Redesigning a minibinder for a sugar phosphate isomerase/epimerase family protein

The target is a sugar phosphate isomerase/epimerase family protein from Rhizobiaceae.

Target sequence, possibly a single domain: MALDERNISVMNFHYVRHTMDRFLSDVCDAGVSRIELWAAAPHFYLGDKTLADARALGRKVRGMGLDIVAFTPEQCIYPVNISAKEPELRDRSLRYFLESMEFATECGAPALLVTAGGGYRDEPTEQALERCVDSMGILCDRAQKLGIDLWMESLPDSFANIIRSAKELRELMDKLKSPALHSVYDVAGAVMTHAMASSISTSWSPIYAARITKDR

Starting binder: SVLSEEDLEFLKKHNVNPDDPSQRKKMEFLVFVFRLSKAVKKEGVMDLEKLKKLLKNIWEVNKEYFGISDEEFEKVLKSVKKIFEEKDKN

Modelled complex:
Amino acid sequence: MALDERNISVMNFHYVRHTMDRFLSDVCDAGVSRIELWAAAPHFYLGDKTLADARALGRKVRGMGLDIVAFTPEQCIYPVNISAKEPELRDRSLRYFLESMEFATECGAPALLVTAGGGYRDEPTEQALERCVDSMGILCDRAQKLGIDLWMESLPDSFANIIRSAKELRELMDKLKSPALHSVYDVAGAVMTHAMASSISTSWSPIYAARITKDR
Amino acid sequence: SVLSEEDLEFLKKHNVNPDDPSQRKKMEFLVFVFRLSKAVKKEGVMDLEKLKKLLKNIWEVNKEYFGISDEEFEKVLKSVKKIFEEKDKN
């Protein structure tokens, strides 16, 4: 079954003060058939859930005529960074995304969204990029075994010091040469709006409610 | 810059000053609505009535966070309608 390249999907991020059931009901009410599952407290914190919980959620969503098109573990406000200089932070971050892939698979999502993280501003960025390549190699290998795609977006300069453009993302993909890694972007520019909000005041921004994504 | 001239014009139309920290949440919502509406129209992924329903649902569960009253939101929906009705000359 072919997917529509110009699909719109909605994310439960904006529903942090409401139940998942209210979110799913509103998606159906708006005539949208696709969701991105934002996996974080309160709706689906991985530390509180089992793989059986993921399977049950996936069946519930599909039973309502909806598809989960991507699994997005919280990674902007949680303490994860796959490119971190500190090996213990980097290793824990890898385990977080590896676990997230298992949950994504069990809920029936064909893709997991992953960000590159970054390094210290007072170190050469090539060192952070090298750690990113190493980490993504591990994630891509696991994604291939599980039959899931990895989606990556570039982030604006105010957010990160590596993988900040479509060009940098293509260079990373060329180095990895993995069929599992795909670049994506939000044609409405939601990523840019998020970066602006974070540079101004708060890491809690509800601007990821809806987006139109494309594979690059 | 992060905000385009069109973004700034839309914010001004709705009386939002992007340089006022107390209006940052309201600004976030308006920029999101403006950019999503233009993208939806350009890409043809949903009709105006579905877009308005989607935006109303998002606003309804977040209106206290955004600081956007019912009256303000009605003006936003009128602007969304105009975005769909306007022909891009160039």

Every structure and binding outcome here is a computed prediction rather than a measurement.

Problem: What do the binder replacements K53->E and L54->T, both in helix 3, do?

Solution: The variant scores far below the starting design, which remains the baseline. K53 forms a salt bridge with target D29, and L54 rests against target V10 and A30. The variant cannot be placed reliably, but glutamate may repel D29, and threonine may fill the nonpolar site poorly.

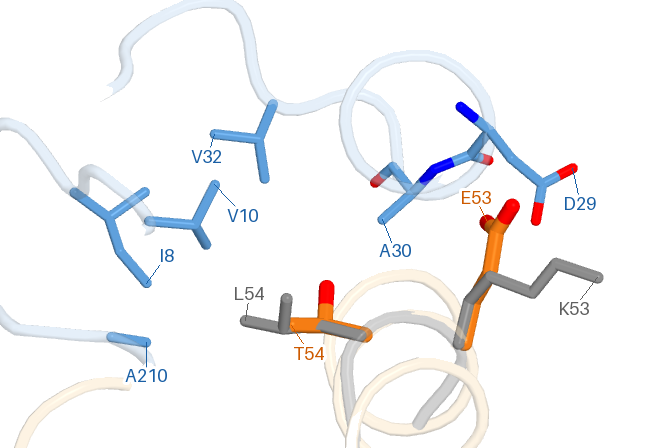
K53->E and L54->T are overlaid on the earlier pose near target V10, D29 and A30, with old side chains gray, new ones orange and target residues blue. Here and below, any dashes link polar atoms that lie close in one sampled model; the text follows the consensus of the predictions, so the two can differ.

Problem: How about R35->F in helix 2 with V45->D in the following loop?

Solution: The pair is predicted to diminish binding greatly. Position 35 has little contact either way. V45 touches target I8 and I212, whereas aspartate keeps only I8, and the binder shifts. A charge probably suits these hydrophobic neighbors badly.

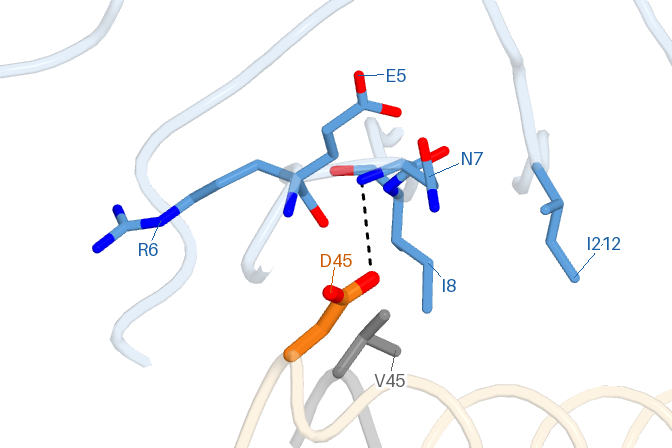
V45->D is shown with target I8 and I212.

Problem: What follows from N57->H and Y65->E in helix 3?

Solution: This design outperforms in silico and becomes the baseline. H57 keeps the hydrogen bond to target D29 and packs against both D26 and D29, though a bond to the D26 backbone goes. Position 65 trades target W204 and P206 for a salt bridge with R17. Either replacement could supply the gain.

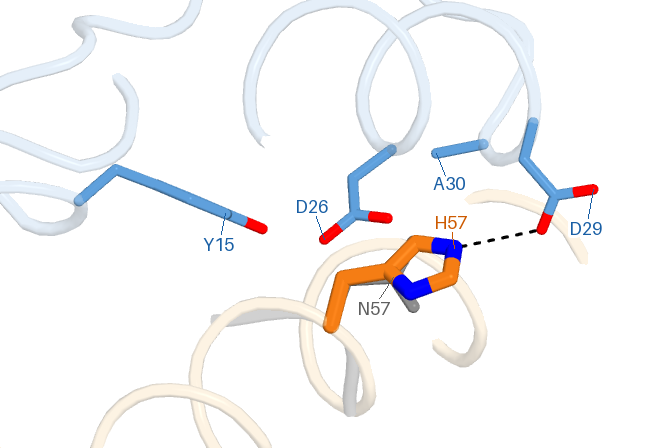
N57->H is shown with target D26 and D29.

Problem: How does G44->V in the loop fare with V61->Y in helix 3?

Solution: The variant is far less likely to bind, by the model. V44 adds packing against target L3, D4 and I212, while Y61 retains target Y15 and H18 and reaches R22. The binder shifts, perhaps to accommodate the bulk, so extra contacts need not mean a better fit.

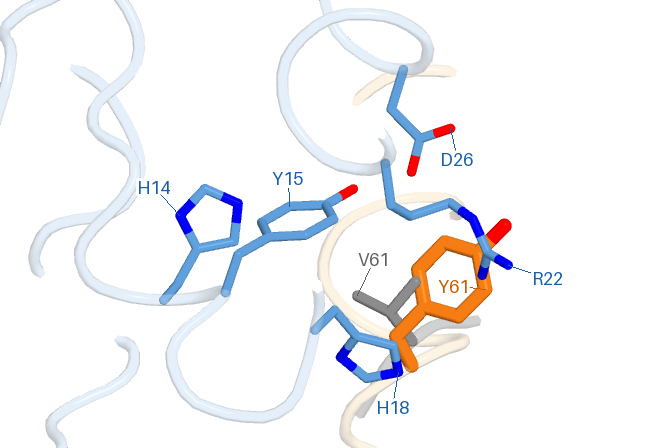
V61->Y appears beside target Y15, H18 and R22.

Problem: What happens with M27->E in helix 2 and E65->Q?

Solution: The pair is predicted to be harmless, and the baseline stands. Neither residue at 27 holds a steady contact. Q65 loses the salt bridge to target R17, so that bridge may be dispensable, or offset by new helix 2 contacts with target T202 and W204.

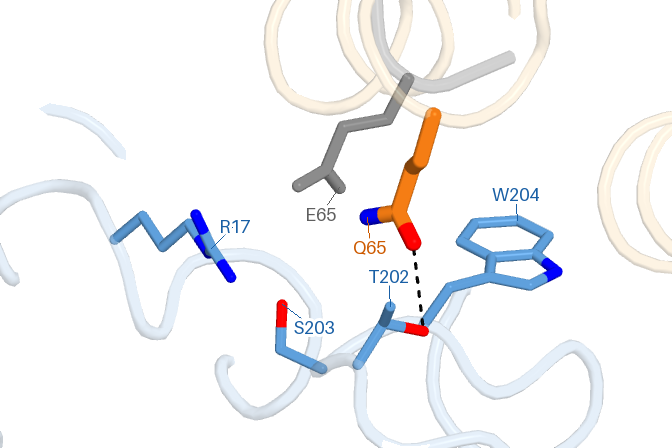
E65->Q appears with target R17 and W204.

Problem: Where do K50->L and F66->M, both in helix 3, lead?

Solution: The design scores far below the baseline and has no dependable pose. Leucine cannot reproduce the salt bridge from K50 to target E5, but that bridge also vanishes harmlessly in the previous round. F66 has no stable contact to lose, so the contacts leave this drop unexplained.

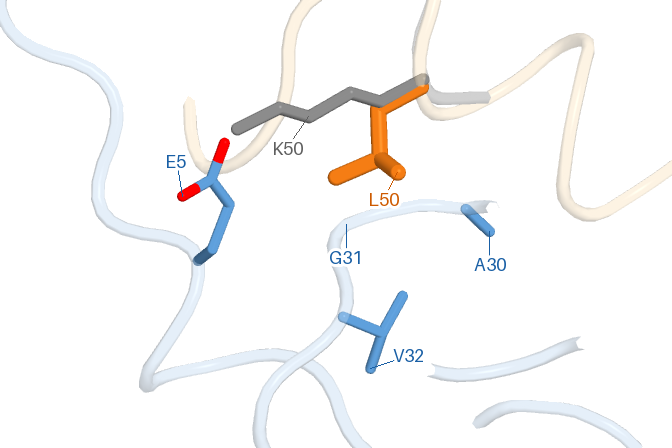
K50->L is overlaid on the earlier pose near target E5 and G31.

Problem: What if S1->I, at the binder's tip, accompanies H57->Y?

Solution: Together they are predicted to be very harmful, leaving the binder's placement uncertain. S1 bonds to target H194 through its backbone, which isoleucine also has. Suspicion therefore leans toward tyrosine, which may be too long to take over from histidine at target D26 and D29.

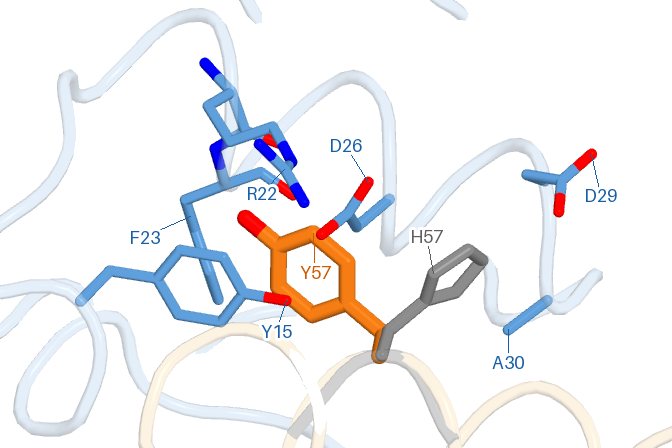
H57->Y is superimposed on the earlier pose beside target D26 and D29.

Problem: And H57->G with V61->H?

Solution: The variant underperforms badly in silico, with no trustworthy pose. Glycine removes the side chain that bonds to target D29 and can loosen a helix. Histidine brings a larger, polar ring where valine meets target Y15 and H18. Either could be responsible.

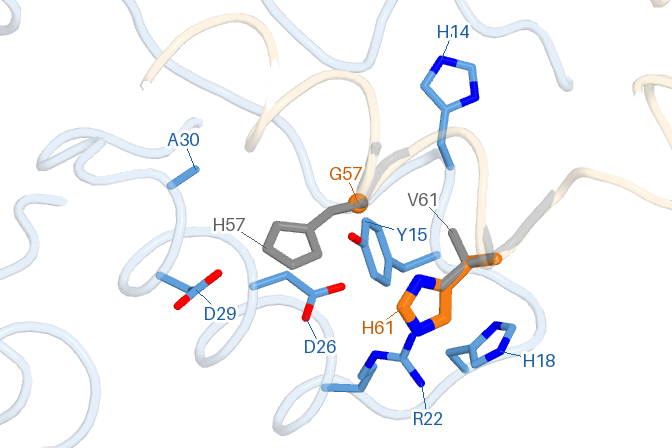
H57->G and V61->H are overlaid on the earlier pose near target Y15, H18 and D29.

Problem: What comes of K25->G in helix 2 with F66->W?

Solution: The pair is predicted to boost binding, and both enter the baseline. K25 only grazes target W204, so glycine gives up little contact. The pose adjusts, W66 packs against target H14, and binder E43 gains target I212. Tryptophan's larger ring plausibly spans a gap that phenylalanine cannot, although this round does not isolate it.

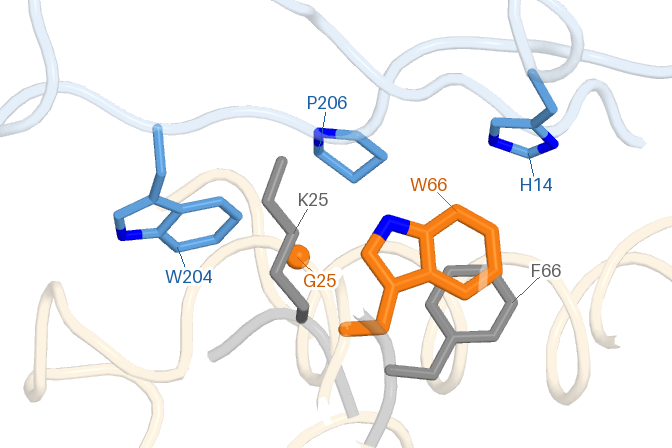
K25->G and F66->W are shown with target H14, W204 and P206.

Problem: How do M46->N in the loop and K53->Y compare with this baseline?

Solution: They score far below it. Asparagine loses methionine's hydrophobic contact with target I8. Y53 still lies against target D29 and A30, but binder L54 loses A30 and H57 loses its bond to D29. Lost loop packing and disturbed neighbors may both contribute.

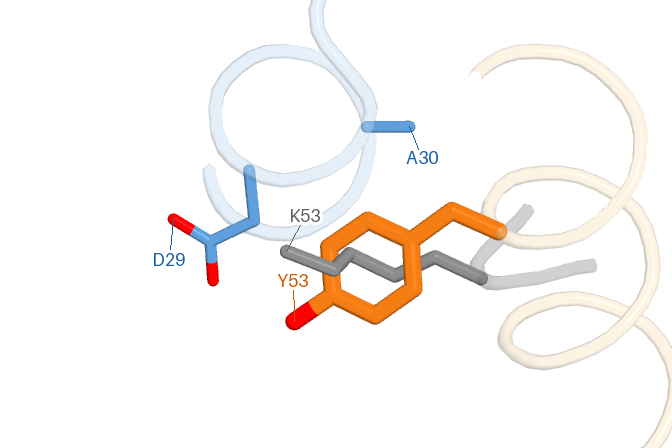
K53->Y appears beside target D29 and A30.

Problem: What is the effect of G44->D with L54->W?

Solution: By the model, this design is less likely to bind. D44 gains a salt bridge with target R6, and W54 extends beyond target V10 and A30 to Y15, F23, D26 and V27. Yet the binder shifts, its F32 leaving target A210 and its E43 and V45 leaving I212. The local gains seem to cost packing elsewhere.

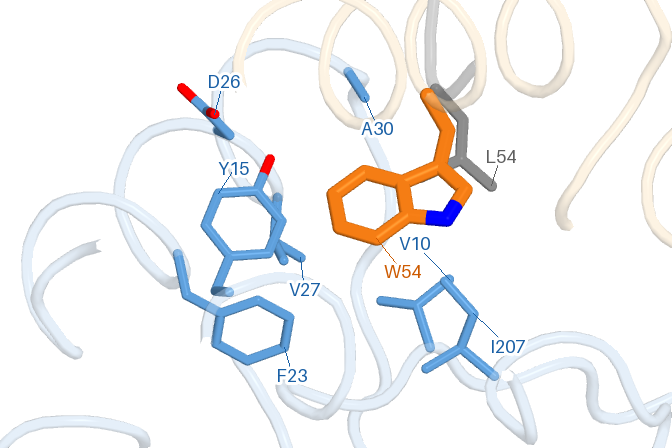
L54->W is shown among target V10, Y15, F23 and A30.

Problem: What about R24->I in helix 2 with K50->N?

Solution: The variant scores about level with the baseline and is not kept. Position 24 exchanges a hydrogen bond to the target M196 backbone for packing against I200. N50 settles against target A30, which lysine only brushes. These small trades may cancel.

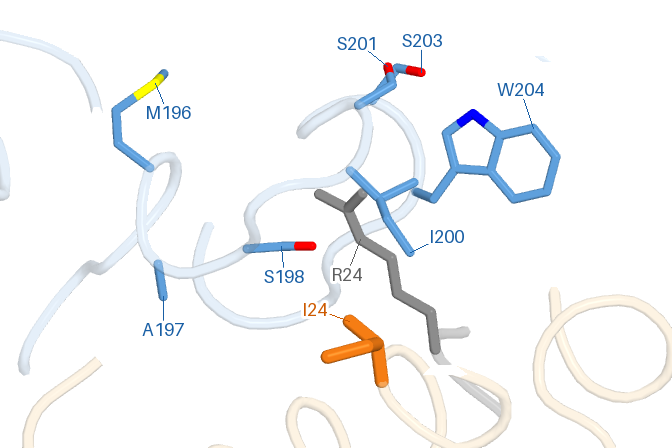
R24->I appears with target M196 and I200.

Problem: How does the binder respond to R24->P and E65->Q?

Solution: Predicted binding hardly changes, and the baseline stays. Proline drops the bond to target M196, and glutamine drops the salt bridge to target R17. Neither link appears essential, perhaps because water competes for these polar groups.

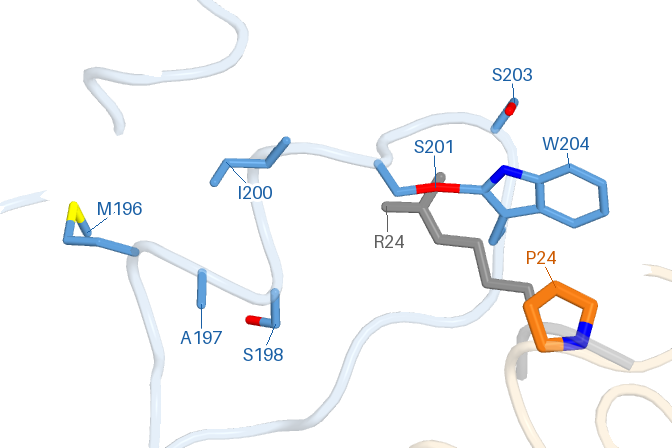
R24->P is shown near target M196 and A197.

Problem: What results from K50->H with V61->Y?

Solution: The combination is predicted to diminish binding sharply. H50 touches target A30 and G31, and Y61 hydrogen bonds to target R22 and D26, but the binder moves and W66 loses target H14. Every variant with a ring at 61 falls steeply, suggesting limited room, though each carries a second replacement.

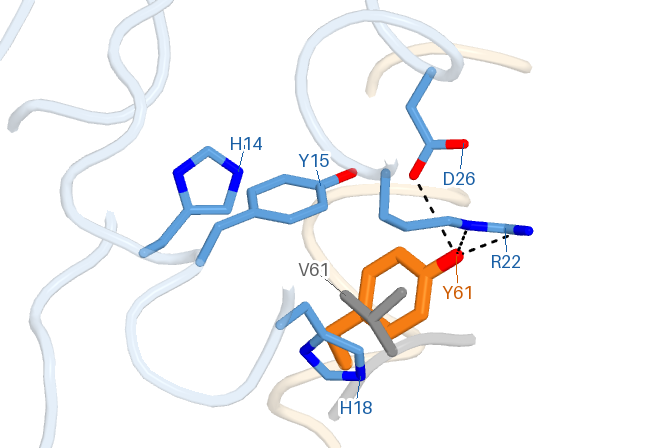
V61->Y is shown with target H14, R22 and D26.

Problem: What does V2->E, near the binder's tip, do alongside K50->N?

Solution: The pair is neutral in silico and is not adopted. Position 2 has no lasting contact before or after, and N50 again meets target A30. Some packing elsewhere is lost and some gained, with little apparent consequence.

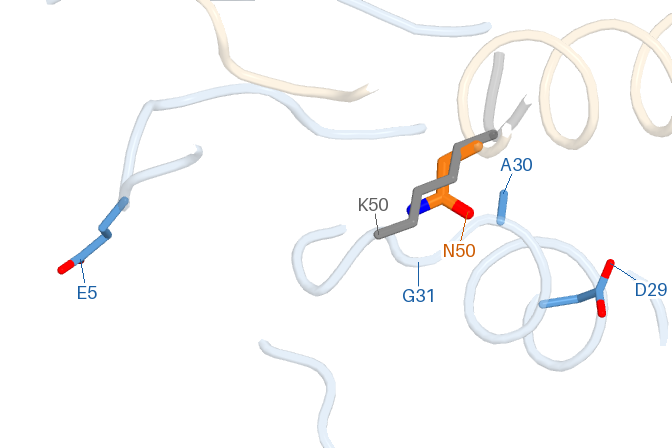
K50->N appears beside target A30 and G31.

The best design overall carries K25->G, N57->H, Y65->E and F66->W: SVLSEEDLEFLKKHNVNPDDPSQRGKMEFLVFVFRLSKAVKKEGVMDLEKLKKLLKHIWEVNKEEWGISDEEFEKVLKSVKKIFEEKDKN

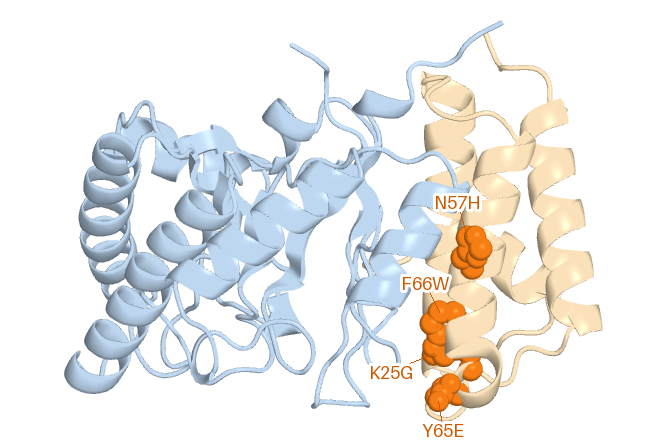
The final complex shows the target in pale blue and the binder in pale orange, with side chains that differ from the start as orange spheres.

What, then, does this target want? The predictions favor hydrophobic side chains at binder positions 32, 36, 39, 45 and 46, covering target I8, V191, A209, A210 and I212. Along helix 3, they favor lysine at 53 and histidine at 57 beside acidic target D29, leucine at 54 against V10 and A30, and compact valine at 61 against Y15 and H18. Binder I58, N62 and W66 gather around target H14, offering packing, a backbone-directed hydrogen bond and a broad ring. The polar links from binder R24 and E65 appear optional.

Because the replacements come in pairs, individual preferences remain inferences. Still, the predictions argue against polar residues at 45 and 46, an acid at 53, glycine or tyrosine at 57, and rings at 54 or 61, where added contacts can come with a displaced binder.